A Helical Minibinder for Archaeal Ribosomal Protein eL18

The target was eL18, a protein of the large ribosomal subunit in archaea. Its site combined a glycine-containing loop and neighbouring strands with a rim of polar and charged side chains.

Target sequence: MSKKNPRIRKLVKKLKQKSHQEGTKIWKDIAERLEKPRSNYSEVNISKINRHVKEGEDIIVPGKVLGSGRLEKPVNIAALDFSDTAITKIKQADGEHLSIEELIQKNPKGSGITIIG

Starting binder, 67 residues: GEEEMEAALMALQRQIYDYKKELRFDAENGLISEKEYREWDAFIRELEAIAEAMDREFIRLYLGPED

Co-folded model of the target and the binder:
């Protein structure tokens, strides 16, 4: 099995349903990435996020966030998981770390969300 | 160069993340003694110190000073 645990299966289903409900493609795009084998999930460090985002932006990483580098902006980041160092650096930049499920509730239409990964 | 150092740092941080996740699982499921837990925890903390030093050097060399 390609490591699709029950949480990931439930999340994929929720993403597809939300994409249909809201008429937006972003949740479906994330769902399709998470249907791939786990070895293909994104691994993104803090510096990559810092290079590609604007202050106050909502970000989604279809995978995990690792803590190398520097974050200079308050950003809201959703991912499957975060290293402890990543969480610390996000908080130090006055940003927020979220589960993907939490981001869906916060921003159901997916407006202004940038996918990194 | 920058890309090689960034990749090496991410690989180390990935390994630390995996070790911490495995240790947490073993502790939560009673699969590890208190002594074994402390030994693994100490090892992981040594790896974290190395990763922290590499991270600071990476920042200094390629991202500019923190202060």
């Amino acid at each position: 099995m390609s490591k699709k645990n029950p949480r990931i299966r439930k999340l994929v289903k929720k993403l597809k349903q939300k994409s249909h409900q809201e008429g937006t493609k972003i949740w479906k795009d994330i769902a399709e990435r998470l249907e791939k084998p786990r070895s293909n999930y994104s691994e993104v460090n803090i510096s990559k996020i810092n290079r590609h985002v604007k202050e106050g932006e909502d970000i989604i990483v279809p995978g995990k966030v690792l803590g190398s580098g520097r974050l200079e902006k308050p950003v809201n980041i959703a991912a499957l998981d975060f290293s402890d160092t990543a969480i610390t650096k996000i908080k130090q930049a006055d940003g927020e770390h979220l589960s993907i499920e939490e981001l869906i509730q916060k921003n159901p239409k997916g407006s202004g969300i940038t996918i990194i990964g | 160069g920058e890309e090689e150092m960034e990749a090496a740092l991410m690989a180390l941080q990935r390994q630390i993340y995996d070790y911490k996740k495995e240790l947490r699982f073993d502790a939560e499921n009673g699969l590890i003694s208190e002594k074994e837990y402390r030994e693994w925890d100490a090892f992981i903390r040594e790896l974290e110190a190395i990763a922290e030093a590499m991270d600071r050097e990476f920042i200094r060399l390629y991202l500019g000073p923190e202060d």

Every structure and outcome described here was computed, and no binding was measured.

The target's loop ran through Gly67, Ser68, Gly69 and Arg70, with Glu43, Asn45, Lys64 and Leu66 on strands and the stretch from Asp81 to Thr85 nearby. The binder met this surface with its first helix (Glu6 to Lys20), its second helix (Asp55 to Ile59) and a tail loop. Each trial made substitutions in the best binder so far, called the template, and was compared with it.

The first trial, Leu63Lys, left predicted affinity about the same. In the binder's tail, Leu63 had rested against the target's Gly69 and Arg70, with a backbone hydrogen bond to the latter. Lysine can keep backbone bonds, but the variant could not be placed reliably, so its contacts were unknown. The starting design remained the template.

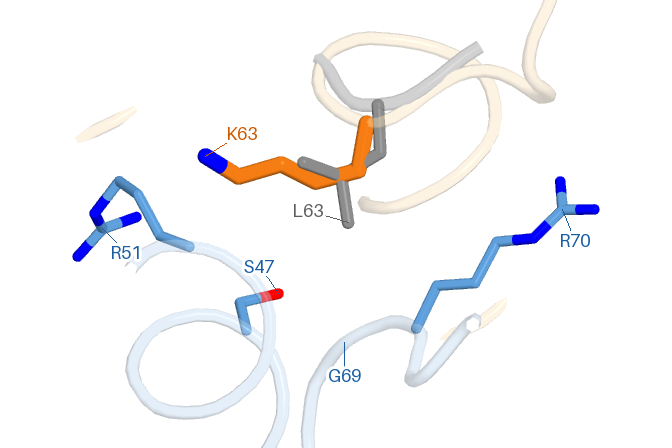
Leu63Lys, with the old side chain in gray, the new one in orange, and target residues Ser47, Arg51, Gly69 and Arg70 in blue. These views use one predicted model apiece and draw its polar contacts as dashes; only those that persist from model to model count as bonds in the text.

Met10Ser/Arg14Asn was predicted to weaken binding. On the first helix, Met10 had lain across the target's Glu43, Val44 and Asn45, while Arg14 formed a salt bridge with Glu43. No dependable model of the complex emerged. Shorter, neutral side chains plausibly gave up both surface coverage and charge pairing, although their separate effects could not be judged.

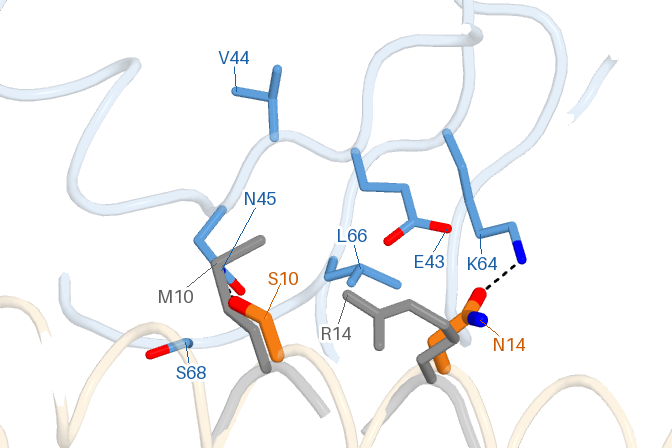
Met10Ser/Arg14Asn near target residues Glu43, Val44 and Asn45.

Gln13Ser/Arg14His was expected to reduce affinity. Gln13, on the same helix, had hydrogen-bonded to both the backbone and side chain of the target's Ser68. The variant's position was uncertain, but serine may have been too short to reach the loop, and histidine, usually uncharged, may have replaced the Arg14 salt bridge poorly.

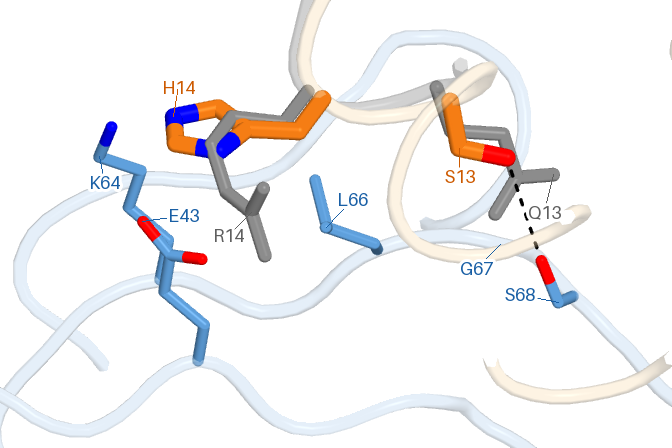
Gln13Ser/Arg14His beside the target's Glu43, Leu66 and Ser68.

For Asp55Glu, the prediction was weaker binding. From the second helix, Asp55 had touched the target's Ser68, hydrogen-bonded to the backbone of Gly69 and formed a salt bridge with Lys89. Glutamate kept the charge and added only a methylene group. This suggested that the carboxylate's position mattered, though no trustworthy arrangement was available to confirm it.

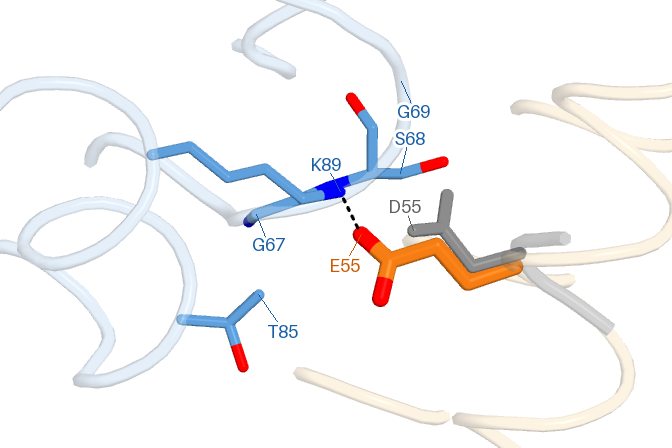
Asp55Glu with the target's Ser68, Gly69 and Lys89.

Tyr17Lys was predicted to weaken binding. The first-helix tyrosine had packed against the target's Lys64 and Asp81 and hydrogen-bonded to Asp81. Lysine might have paired with that aspartate, but it also exchanged a broad ring for a positive charge near Lys64. With the docking unresolved, these remained possibilities.

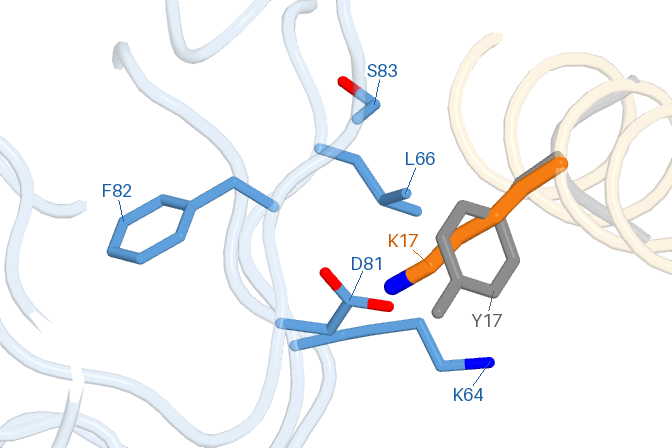
Tyr17Lys laid onto the earlier design's pose, near target residues Lys64 and Asp81.

Gln13Asp was expected to enhance affinity greatly. Aspartate preserved the glutamine's hydrogen bonds to the backbone and side chain of the target's Ser68, and it packed against Leu66 where glutamine had packed against Ser68. A carboxylate is a strong acceptor for backbone NH and hydroxyl groups, and a shorter side chain loses less freedom on binding. Both properties may have helped, since the contacts changed little for so large a gain. This variant became the template.

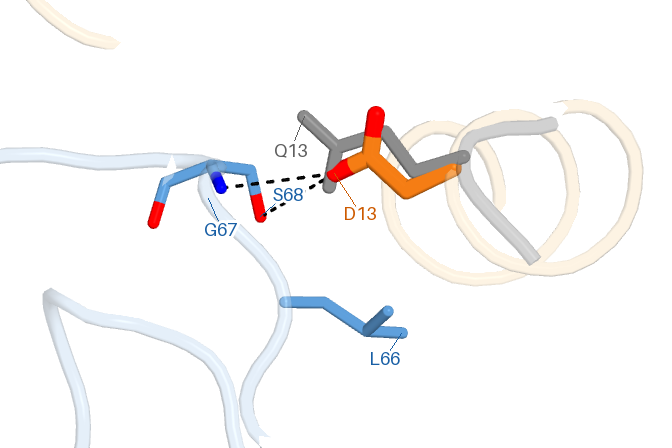
Gln13Asp at the target's Leu66, Gly67 and Ser68.

With Met10Asn, affinity was expected to fall. Asparagine hydrogen-bonded to the target's Asn45 and Ser68 and touched Leu66, but lost methionine's packing against Glu43 and Val44. The binder's Asp13 moved from Ser68 to the target's Gly67 backbone and Ser83, and a salt bridge in the template between binder Lys21 and target Asp81 disappeared. New hydrogen bonds, which must compete with water, apparently did not repay these losses.

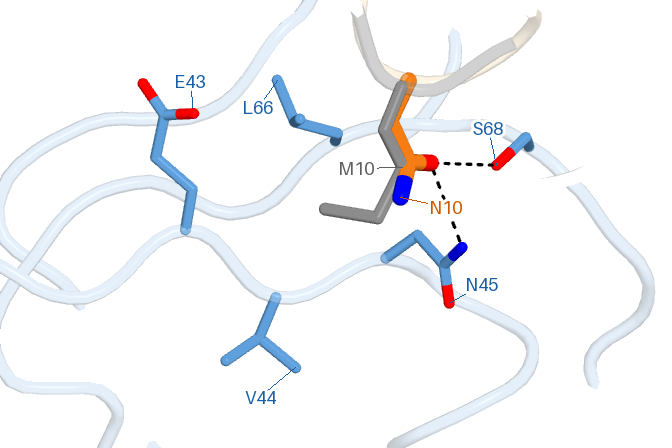
Met10Asn among target residues Glu43, Val44, Asn45, Leu66 and Ser68.

Arg14His/Glu66Asp was predicted to weaken binding. Histidine hydrogen-bonded to the target's Glu43 and Lys64 in place of arginine's salt bridge. In the tail, Asp66 formed a salt bridge with the target's Arg70, which Glu66 had only grazed. Elsewhere, the binder's Lys21 lost its pairing with Asp81, and Tyr17 lost a contact it had been making with Ser83. The new tail salt bridge thus seemed insufficient to offset the changes along the first helix.

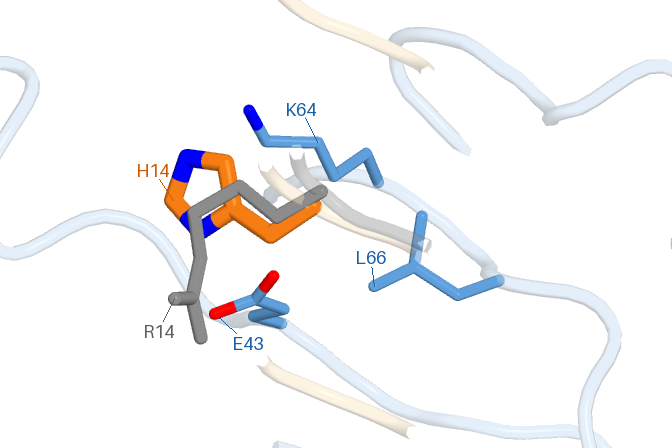
Arg14His near the target's Glu43, Lys64 and Leu66.

A large loss of affinity was expected from Glu6Leu/Ile59Val. Near the start of the first helix, Glu6 had hydrogen-bonded to the target's Asn45 and paired with Arg51, and leucine could do neither. On the second helix, valine shortened a side chain that had leaned on the target's Gly69. The complex could not be modelled with confidence, and either substitution might have been responsible.

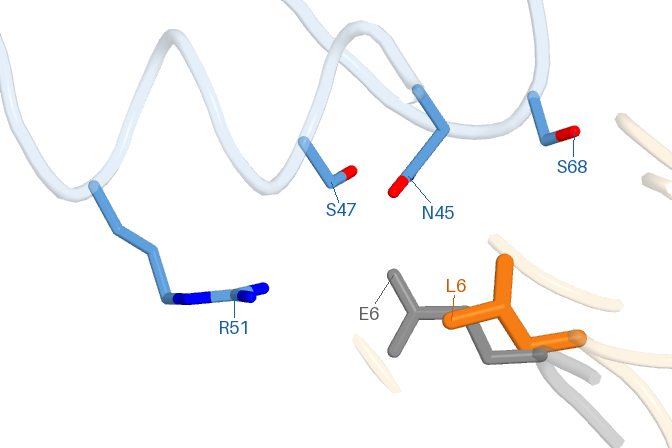
Glu6Leu with target residues Asn45, Ser47 and Arg51.

Tyr17Glu was predicted to weaken binding. Glutamate kept contact with the target's Ser83 and hydrogen-bonded to the backbone of Asp84, but gave up the ring's contacts with Lys64 and Asp81. It also placed a negative charge close to Asp84, which was probably unfavorable. The binder's Met10 gained packing against Leu66, while Asp13 lost its bond to the Ser68 side chain.

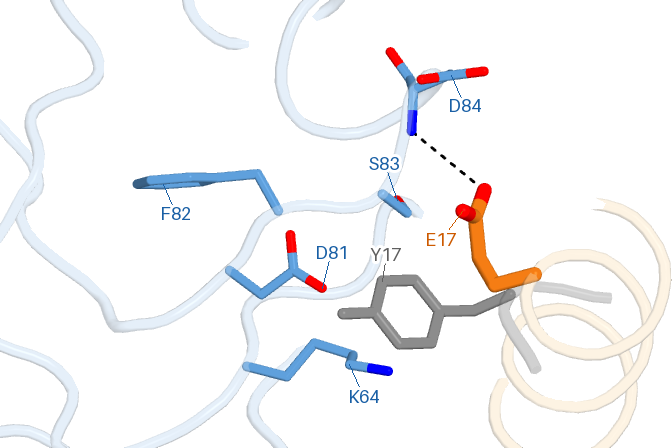
Tyr17Glu beside the target's Lys64, Asp81, Ser83 and Asp84.

Tyr17Gln, in turn, was expected to reduce affinity. Glutamine made the same contacts with the target's Ser83 and Asp84 backbone without the negative charge, so repulsion alone was unlikely to explain the previous result. Both variants had left Lys64 and Asp81, suggesting that lost packing mattered. Here the binder's Glu6 also lost its salt bridge to Arg51, Asp13 exchanged Ser68 for Gly67 and Ser83, and Met10 reached Leu66.

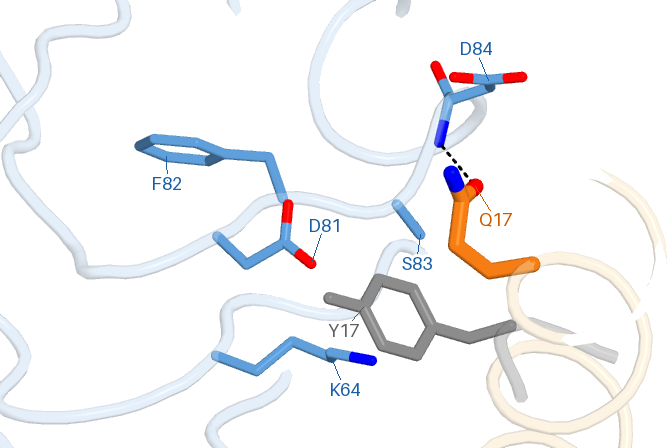
Tyr17Gln near target residues Lys64, Asp81, Ser83 and Asp84.

Leu9Phe/Tyr17Phe was predicted to weaken binding sharply. On the first helix, Leu9 had sat against the target's Ser68, where a rigid ring may have caused crowding. At position 17, phenylalanine kept the ring but lacked the hydroxyl that bonded to the target's Asp81. No credible complex was obtained, and the two effects could not be separated.

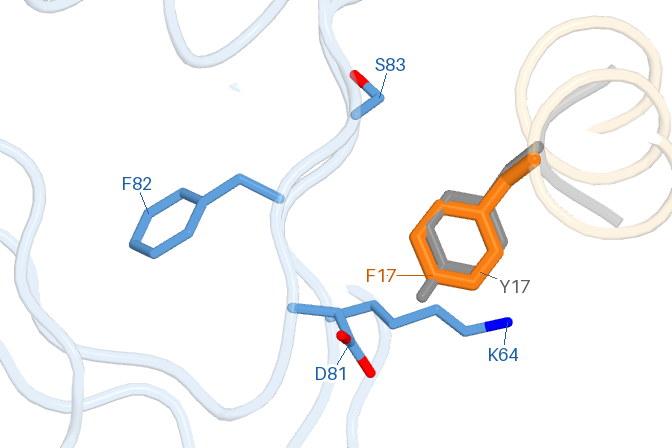
Tyr17Phe with the target's Lys64, Asp81, Phe82 and Ser83.

Tyr17Met/Leu63Glu was predicted to strengthen binding. Methionine gave up the Lys64 contact and the hydrogen bond to Asp81, but lay along the target's Asp81, Phe82 and Ser83, suggesting that a flexible nonpolar chain suited this stretch. In the tail, Glu63 traded leucine's packing on the loop for packing and hydrogen bonding with the target's Ser47, along with a bond to the Arg70 backbone.

Elsewhere, the binder's Met10 gained contact with Leu66, Asp13 exchanged the Ser68 side chain for the Gly67 backbone, and Glu6 lost its salt bridge to Arg51. Neither substitution was tested alone, so the credit belonged to the pair, and both were carried into the new template.

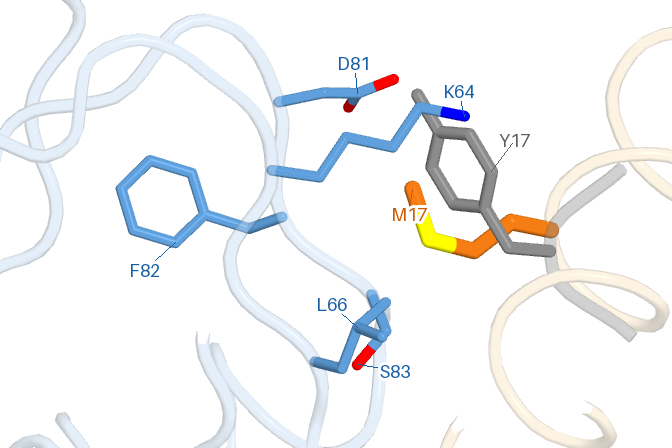
Tyr17Met alongside target residues Asp81, Phe82 and Ser83.

Asp55Glu, tried on this template, was expected to reduce affinity severely. Aspartate had still linked the target's Gly69 backbone and Lys89, and the glutamate variant again had no reliable placement. The same direction of change in two backgrounds supported the inference that this position required the shorter acid.

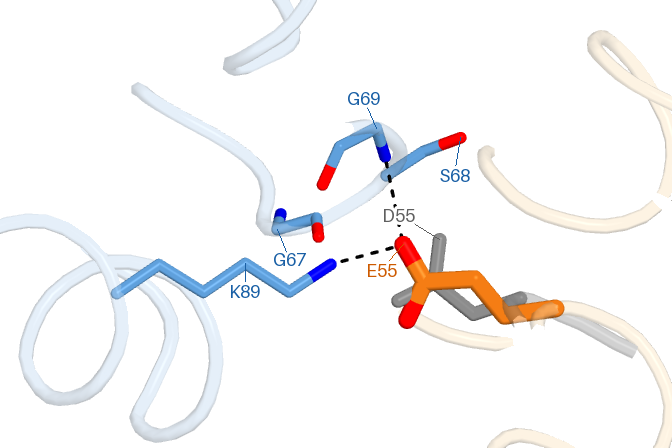
Asp55Glu near the target's Gly69 and Lys89.

For Asp13Asn, much weaker binding was predicted. Asp13 had packed against the target's Leu66 and hydrogen-bonded to the backbone of Gly67 and Ser68. Asparagine has nearly the same size, but removes the charge and replaces an accepting oxygen with a donating NH2 group. Although the variant's contacts were uncertain, the result suggested that the earlier gain from aspartate depended on its carboxylate and not merely on its length.

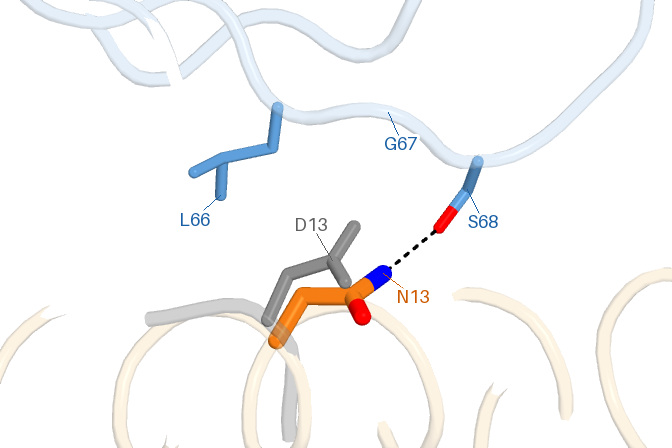
Asp13Asn at the target's Leu66, Gly67 and Ser68.

Glu6Asn made little difference to predicted binding. Asparagine kept the hydrogen bond to the target's Asn45, and the salt bridge to Arg51 was already absent from this template. A neutral polar group therefore appeared sufficient here. The template kept Glu6.

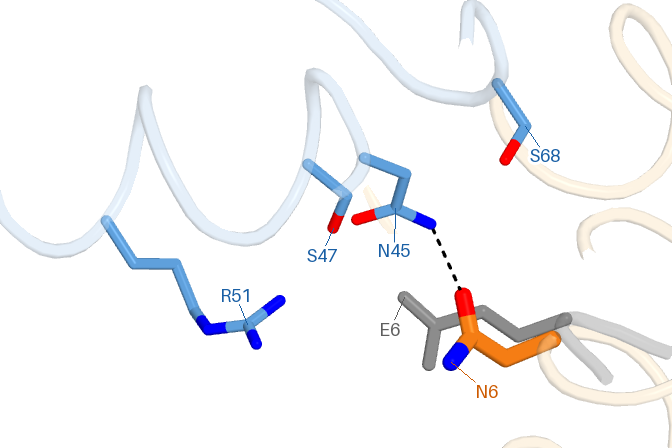
Glu6Asn with target residues Asn45, Ser47 and Arg51.

Expected affinity was essentially unchanged by Gly64Ala. Both residues only brushed the target's Arg70 from the binder's tail, so the added methyl group seemed to have little to gain or disturb. Glycine was retained.

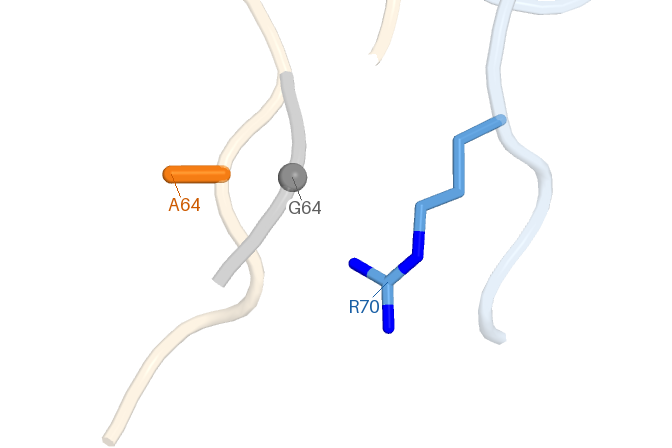
Gly64Ala next to the target's Arg70.

Ala51Phe was expected to enhance affinity. Alanine, on the second helix, had made no lasting contact with the target, whereas phenylalanine reached Ser68 and Thr85. The ring probably filled unused space, and even these polar residues offer carbon surfaces for packing. The binder's Asp13 also exchanged its bond to the Ser68 backbone for one to the target's Ser83. The substitution joined the template.

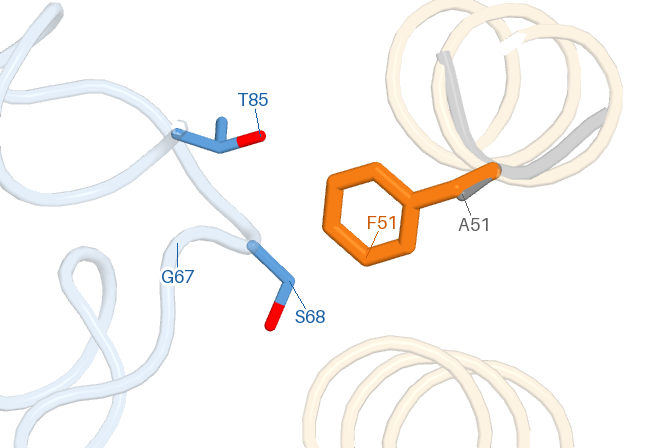
Ala51Phe near target residues Gly67, Ser68 and Thr85.

Met10Asn/Arg14Glu was predicted to weaken binding greatly. Met10 had covered the target's Glu43, Asn45 and Leu66, and Arg14 had paired with Glu43. The variant's binding arrangement remained undetermined. Asparagine had already been unfavorable alone in an earlier template, and reversing the charge at position 14 probably added repulsion from Glu43.

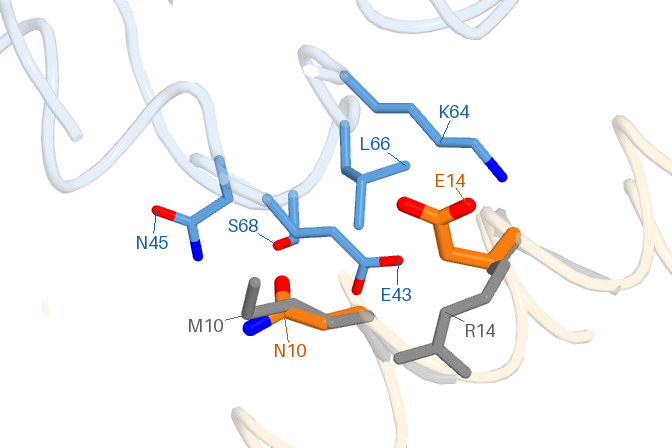
Met10Asn/Arg14Glu laid onto the earlier design's pose, near the target's Glu43, Asn45 and Leu66.

The best design overall carried Gln13Asp/Tyr17Met/Ala51Phe/Leu63Glu. It had a confidently modelled interface and was predicted to bind far more strongly than the starting design.

Final binder: GEEEMEAALMALDRQIMDYKKELRFDAENGLISEKEYREWDAFIRELEAIFEAMDREFIRLYEGPED

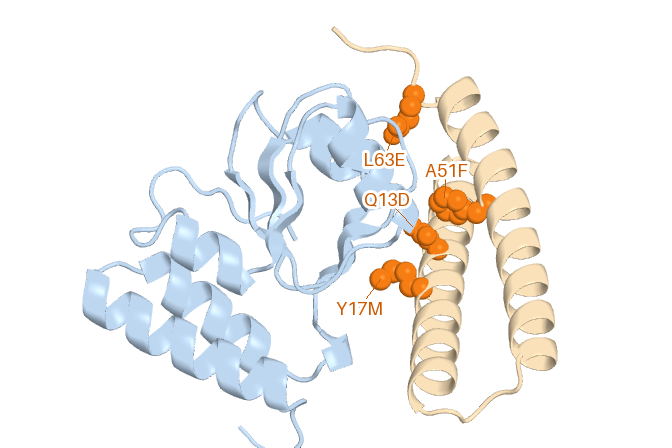
The whole final complex, with the target in pale blue, the binder in pale orange and side chains that differ from the start as orange spheres.

Taken together, the predictions favored a binder that held the target's loop with two short acids: Asp13 at the Gly67 backbone and nearby Ser83, and Asp55 between the Gly69 backbone and Lys89. Around them they favored nonpolar packing, with Met10 over the target's Glu43, Asn45 and Leu66, and Phe51 against Ser68 and Thr85. Met17 along Asp81 to Ser83 and Glu63 at Ser47 were favored as a pair. The binder's Leu9, Phe58 and Ile59 completed the packing on the loop, while Arg14, Lys20 and Lys21 met the target's acidic Glu43, Asp84 and Asp81, respectively. Position 6 tolerated either glutamate or asparagine as a partner for Asn45, and position 64 either glycine or alanine.

The predictions argued against an amide at position 13, a longer acid at 55, a small polar residue at 10, and lysine, glutamate or glutamine at 17. Replacing Arg14, enlarging Leu9, making position 6 nonpolar and trimming Ile59 also appeared unfavorable, although each was tested only alongside another substitution.